Side-chain changes in a minibinder against ribosomal protein bL25

The surface covered by the binder ran from a helix rich in arginine and lysine, across neighbouring strands, to a loop where a proline and a phenylalanine sat beside further lysines. It belonged to bL25, a protein of the large ribosomal subunit of Haemophilus influenzae.

Target sequence: MAFKFNAEVRTAQGKGASRRLRHNGQIPAIVYGGSEEPVSIILNHDELNNAQAHESFYSEVITLVIGGKEVAVKVQAMQRHPFKPKLVHIDFKRA

The starting binder, a helical protein of 90 residues: SIILRNAVYILYYNGYISKEEYEEYLKLGSGKQREAIIDVAVKKKLLDKVEIQLDILEDEGPKTEEDKSMLYAYYFMRAGLIEKEREENQ

Folding the sequences together gives this model.
């Protein structure tokens, strides 16, 4: 299965911004690795949660669309809610 | 203790330790268990991620003792991470 997600560059940080993200059904993530600077992004929670249910999500290259540009990544780390079926944060490493 | 076991589970569930390490750490005495948990948390630089989880859990206000024990596991990890940071100034 080919995984492709639209992402926004995240510009606001802190508890208020993080709580607004969660209220809006979004999750924060970070993209790092390669020769470029790390980028903080925002993704749709339900899209990622449904996609991560497939084992191939963790093994395959994922396409993120950030500012109209496609970025190839792999999942590096996943933070999950400890007792609800929700995602908290994702680390992506550039492929 | 349940707090320490929950902290080991959290590390395993989020992919920071292997299944073998998970089973090994559960068998440690409490002092060694605390050390193992905090060593992993420091090595993986988990302070920012622990803070995110605490913000979520504090906002939700878990009600059952089981759910609260997960919150306390995150408090334990944050305390250990902060203490290790202070020690680096020695």
């Amino acid at each position: 299965m080919a995984f492709k997600f639209n992402a926004e560059v995240r510009t606001a940080q802190g508890k208020g911004a993080s709580r607004r993200l969660r209220h809006n059904g979004q999750i924060p993530a970070i993209v790092y690795g390669g020769s470029e600077e790390p980028v903080s992004i925002i993704l749709n929670h339900d899209e990622l949660n449904n996609a991560q249910a497939h084992e191939s999500f963790y093994s395959e290259v994922i396409t993120l669309v950030i500012g109209g540009k496609e970025v190839a990544v792999k999942v590096q780390a996943m933070q999950r809610h400890p007792f609800k079926p929700k995602l908290v944060h994702i680390d992506f490493k550039r492929a | 203790s349940i707090i320490l076991r929950n902290a080991v589970y959290i590390l395993y569930y989020n992919g920071y330790i292997s299944k073998e390490e998970y089973e090994e750490y559960l068998k440690l005495g409490s002092g060694k268990q605390r050390e193992a948990i905090i060593d992993v948390a420091v090595k993986k630089k988990l302070l920012d991620k622990v803070e995110i989880q605490l913000d979520i859990l504090e906002d939700e206000g878990p009600k059952t003792e089981e759910d609260k024990s997960m919150l306390y596991a995150y408090y334990f990890m944050r305390a250990g991470l902060i203490e290790k940071e202070r020690e680096e100034n020695q």

All structures and binding effects here were computed, and none was measured. Each design made one change to the parent sequence, meaning the best binder up to that point, and was compared with it.

The first design, E58->D, shortened an acidic side chain in the binder's fourth helix that only grazed target K15. It was predicted to diminish binding greatly. D58 formed a salt bridge with target R19, but contacts shifted elsewhere, and among the losses was the bridge from binder E60 to target K86. The rearrangement may have cost more than the new charge pair returned.

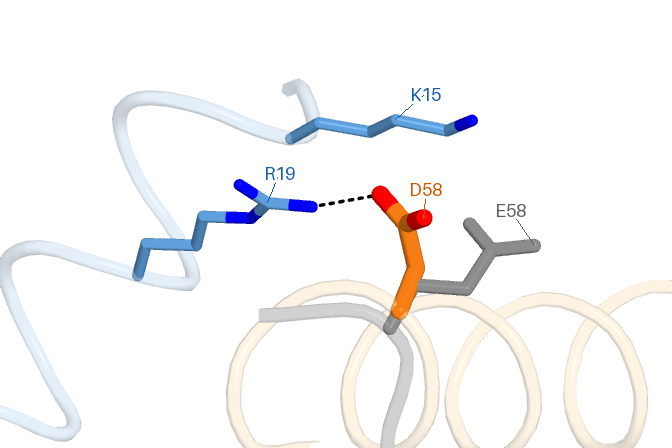
E58->D near target K15 and R19, with the old side chain gray, the new one orange and target residues blue. Here and below, any dashes link polar atoms that lie close in one sampled model; the description keeps to bonds found in a majority of the models.

In the binder's first helix, Y13->E replaced a ring that lay against target R80. The change was predicted to diminish binding. The glutamate still rested on R80, with no salt bridge despite the opposite charges, and the contacts did not explain the decline.

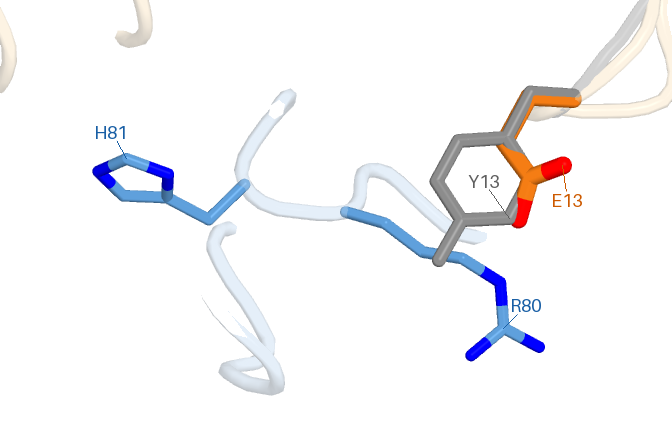
Y13->E beside target R80 and H81.

E60->D took one carbon out of a fourth-helix glutamate that touched and hydrogen-bonded to target H81 and formed salt bridges with target K84 and K86. Predicted binding diminished sharply, and the binder could no longer be placed reliably. Since the charge was kept, the likely problem was reach: aspartate may have been too short to meet the loop.

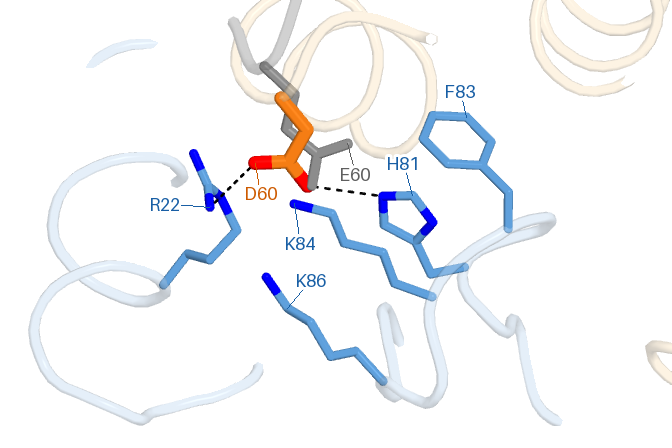
E60->D with target H81, K84 and K86.

Binder N14, in the first helix, leaned on target Q79 and hydrogen-bonded to the backbone of target R80. N14->L was predicted to diminish binding severely, and gave no dependable model of the complex. Leucine is close to asparagine in size, but its side chain cannot hydrogen-bond, so the link to the backbone was presumably lost.

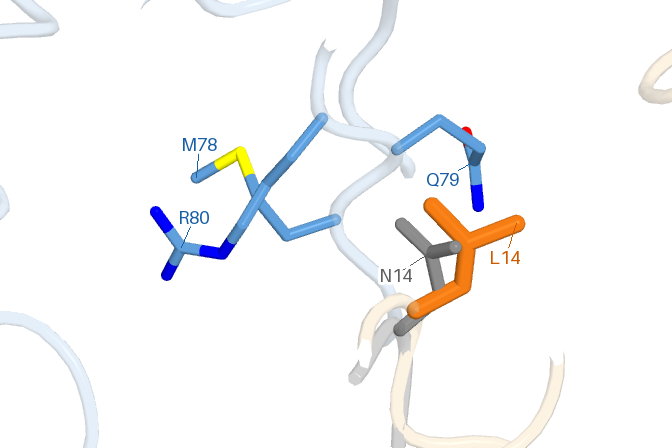
N14->L laid onto the parent's pose, with target M78, Q79 and R80.

Y16->F removed the hydroxyl from a binder loop tyrosine that hydrogen-bonded to target Q79. This was predicted to diminish binding by a wide margin. F16 made no lasting contact with the target, although binder K49 gained a backbone hydrogen bond with Q79. The hydroxyl seemed to be what connected this ring to the target.

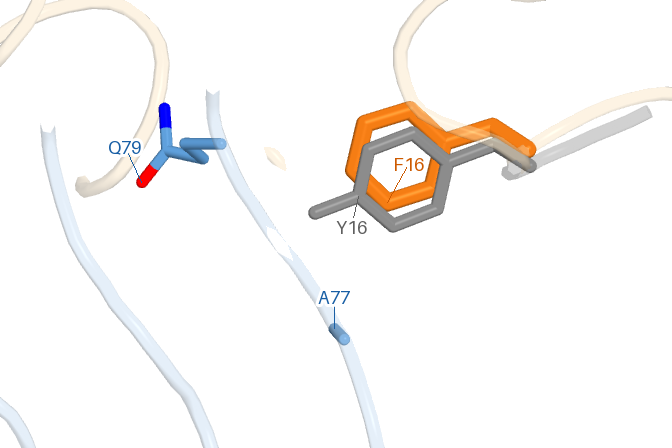
Y16->F near target A77 and Q79.

At the same position, Y16->N offered target Q79 a small amide in place of the tyrosine. Predicted binding was again greatly diminished, and the binder's placement became uncertain. Asparagine can hydrogen-bond but is much shorter, so the two replacements together suggested a need for both length and a polar tip.

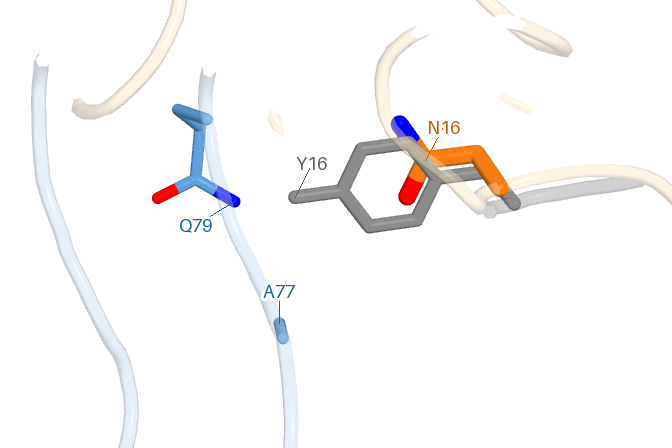
Y16->N superimposed on the parent's pose, near target A77 and Q79.

K49->Y put an aromatic ring in the fourth helix, where the lysine had lain along target Q79 and paired with target D91. The design was predicted to diminish binding heavily. No trustworthy arrangement emerged, but a neutral tyrosine could not have kept the salt bridge, and its bulk may also have fitted poorly.

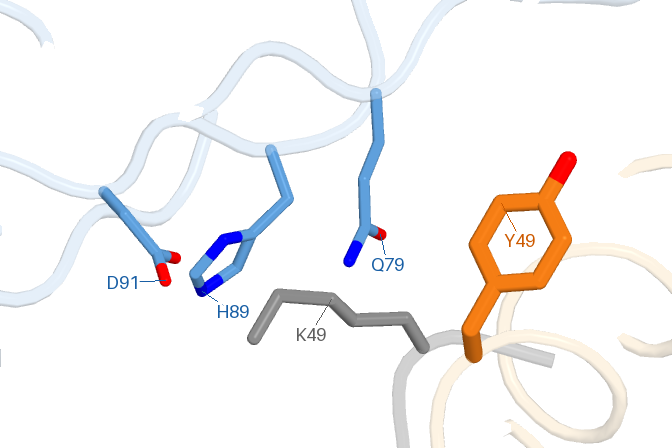
K49->Y with target Q79, H89 and D91.

One turn along that helix, I52->N made a polar residue of the isoleucine resting on target H89. Binding was predicted to diminish markedly. N52 only brushed target R22, V88 and H89, which suggested that the hydrophobic bulk of isoleucine had filled this space better.

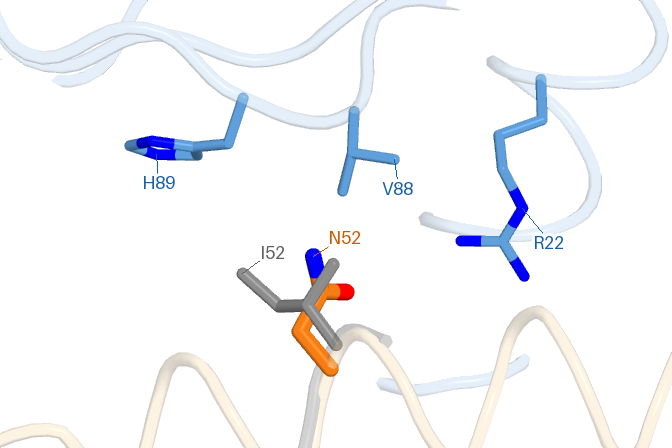
I52->N among target R22, V88 and H89.

In the binder's fifth helix, M70->F exchanged a methionine that sat against target P82 and F83. The change was predicted to boost binding and entered the parent sequence. F70 kept the same partners, and a rigid ring plausibly matched the proline and phenylalanine better than a flexible chain had. Meanwhile target Q79 gained a backbone hydrogen bond with binder K49 and lost its bond to binder Y16, so that bond alone could not explain the value of Y16.

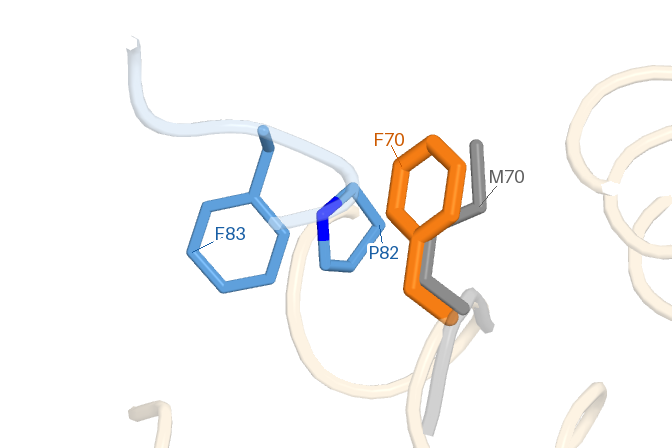
M70->F against target P82 and F83.

With F70 in place, Y74->W enlarged a nearby fifth-helix ring that also touched target P82. It was predicted to diminish binding drastically, leaving the complex too uncertain to read. Tryptophan may have been too wide for the room beside the proline.

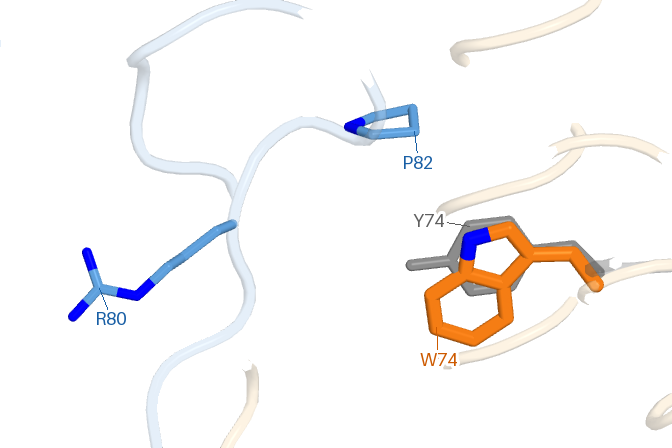
Y74->W near target R80 and P82.

Binder D55, in the fourth helix, lay against target K15 and formed salt bridges with target R19 and R22. D55->Q replaced it with a longer, neutral amide, and predicted binding diminished steeply. Q55 kept only a glancing contact with K15, and binder I52 came away from target H89. The negative charge had probably held this stretch against the target's basic helix.

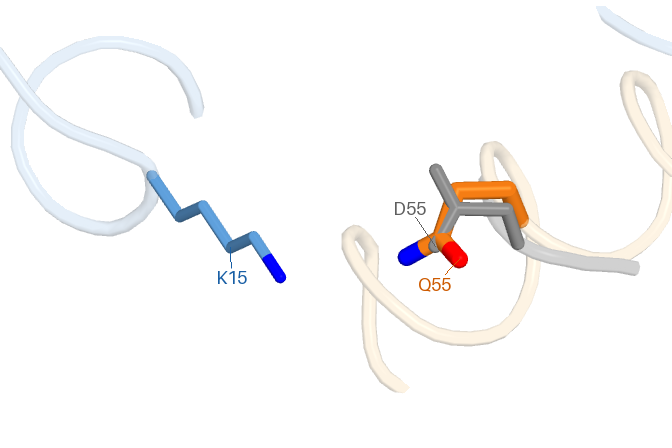
D55->Q near target K15, with the old binder laid onto the new pose.

Q53->V altered a fourth-helix glutamine that hydrogen-bonded to the backbone of target R80 and touched target V88. This was predicted to boost binding, and V53 joined F70 in the parent sequence. The valine only skimmed target P82 and V88, while target Q79 regained its hydrogen bond to binder Y16 and lost the backbone bond with binder K49. The contacts gave no clear explanation, though a smaller side chain may have let its neighbours settle.

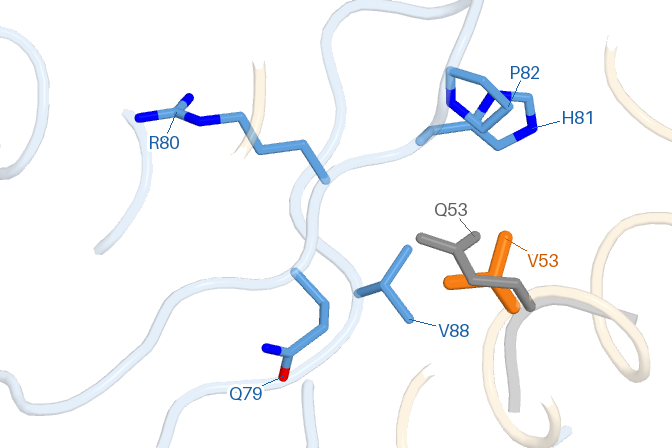
Q53->V with target Q79, R80, P82 and V88.

On this parent sequence, D55->W set a large ring where the aspartate met target K15, R19 and R22. Binding was predicted to diminish greatly, and no convincing docked structure resulted. Tryptophan can stack against arginine, but here that apparently could not stand in for a small, charged group.

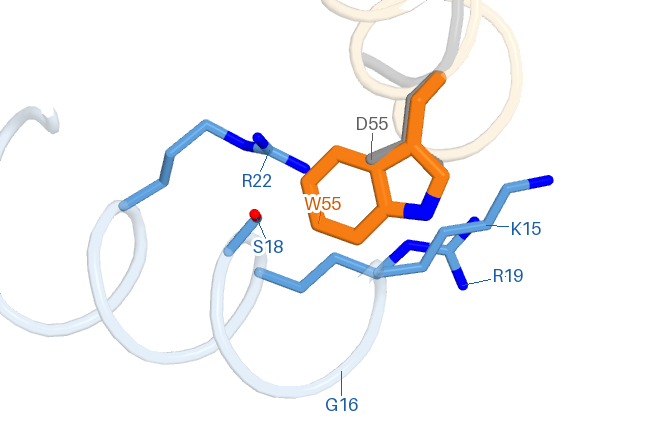
D55->W laid onto the parent's pose, with target K15, S18, R19 and R22.

D55->Q was then repeated with V53 present, again removing the acid paired with target R19 and R22. Once more it was predicted to diminish binding severely, this time without a reliable placement. Every replacement at this position had removed the charge and added bulk, and the missing salt bridges were the likeliest common cause.

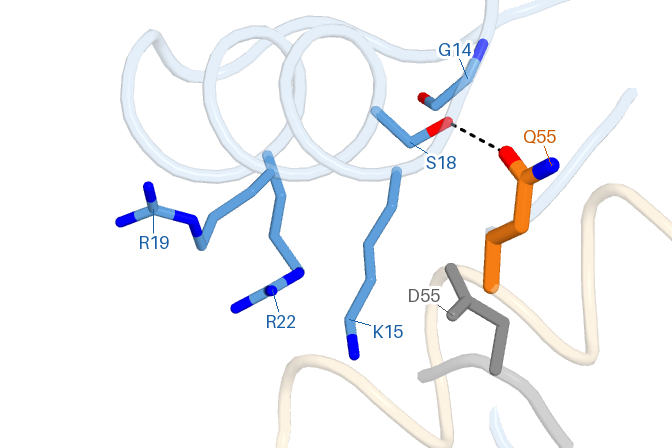
D55->Q with target K15, S18, R19 and R22.

N14->H brought a polar ring to the first-helix position that hydrogen-bonded to the backbone of target R80. The design was predicted to diminish binding sharply, and its contacts could not be established. With leucine faring similarly, the site appeared to need the particular size and hydrogen-bonding geometry of asparagine.

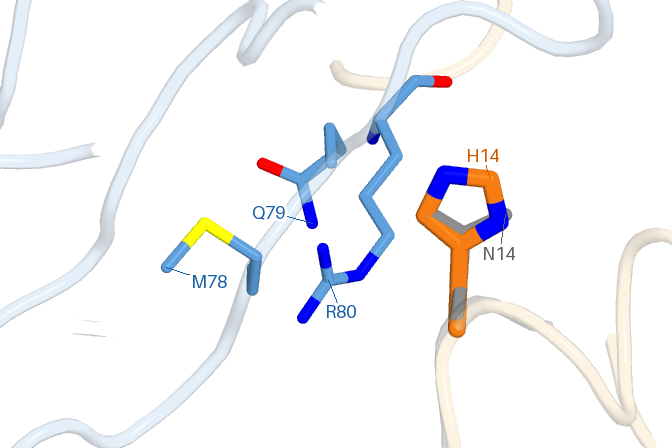
N14->H overlaid on the parent's pose, with target M78, Q79 and R80.

Next door, Y13->D swapped the ring lying on target R80 for a short acid. Predicted binding was essentially unchanged, and the parent sequence kept its tyrosine. D13 made a backbone hydrogen bond with R80, which may have offset the lost ring contact. Glutamate had made no such bond, although it was tested in an earlier parent sequence.

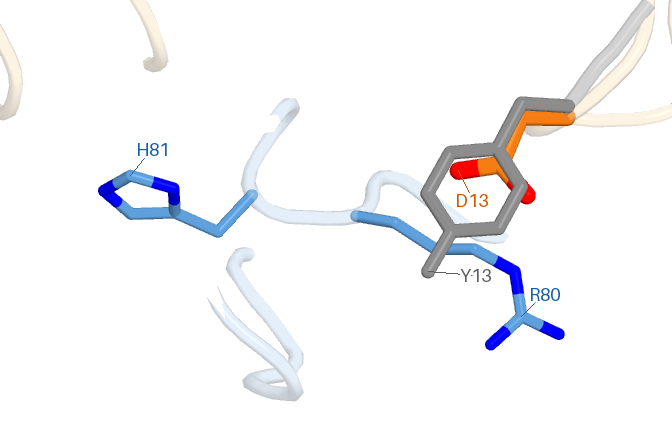
Y13->D beside target R80 and H81.

I52->T kept a branched side chain at the binder position touching target H89, but made it smaller and more polar. This was predicted to diminish binding heavily, and the binder's orientation was left in doubt. Like asparagine, threonine probably offered too little hydrophobic surface to cover the histidine.

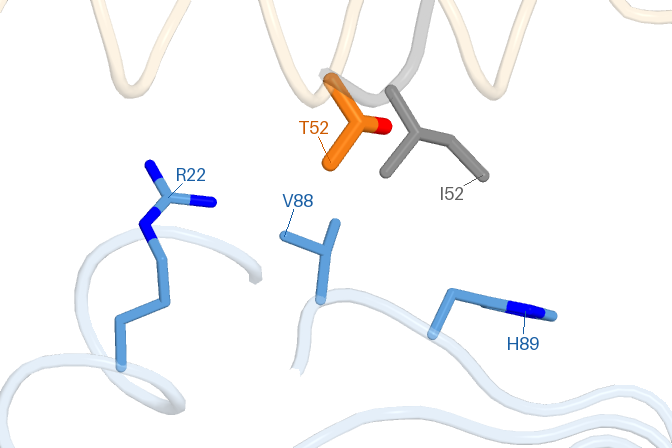
I52->T among target R22, V88 and H89.

I56->V trimmed one carbon from a fourth-helix isoleucine nestled against target R22 and V88. It was predicted to boost binding and was kept. V56 had the same partners, so the contacts did not account for the gain, though the smaller residue may have eased a tight fit.

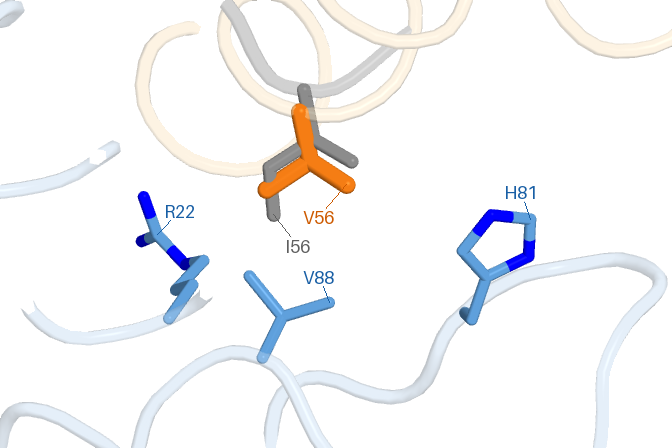
I56->V with target R22, H81 and V88.

The best design overall carried Q53->V + I56->V + M70->F. Together these changes were predicted to boost binding greatly over the starting binder, and the interface was modelled with confidence.

Its sequence: SIILRNAVYILYYNGYISKEEYEEYLKLGSGKQREAIIDVAVKKKLLDKVEIVLDVLEDEGPKTEEDKSFLYAYYFMRAGLIEKEREENQ

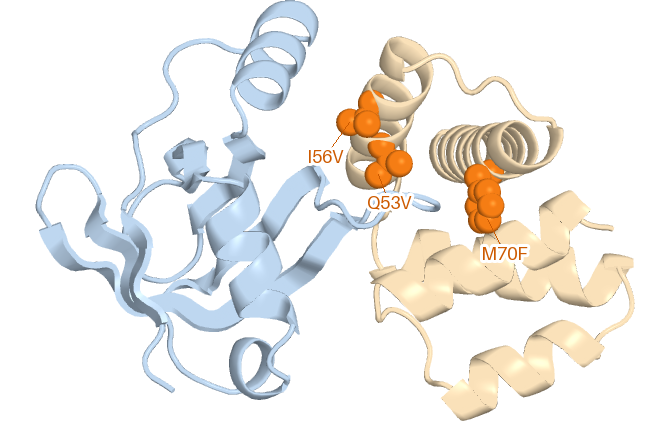
The whole final complex, with the target pale blue, the binder pale orange and the side chains changed from the start as orange spheres.

What the predictions favored against bL25 was, first, a fourth helix whose charges complemented the target's. Binder D55 paired with target R19 and R22, binder E60 reached target H81, K84 and K86, and binder K49 met target D91. Length seemed to matter as well as charge, since glutamate was much preferred to aspartate at binder positions 58 and 60. Among these charges the predictions favored branched hydrophobic residues: isoleucine at 52 against target H89, and valines at 53 and 56 near target V88.

On either side, they favored phenylalanine at binder position 70 and tyrosine at 74 over the target loop bearing P82 and F83, asparagine at 14 for the backbone of target R80, and tyrosine at 16 near target Q79. Binder position 13 was more forgiving, tolerating aspartate though not glutamate. The changes they argued against were removing the charge at 49 or 55, making 52 polar, enlarging 74 to tryptophan, and replacing the polar side chains at 14 and 16, even with close relatives.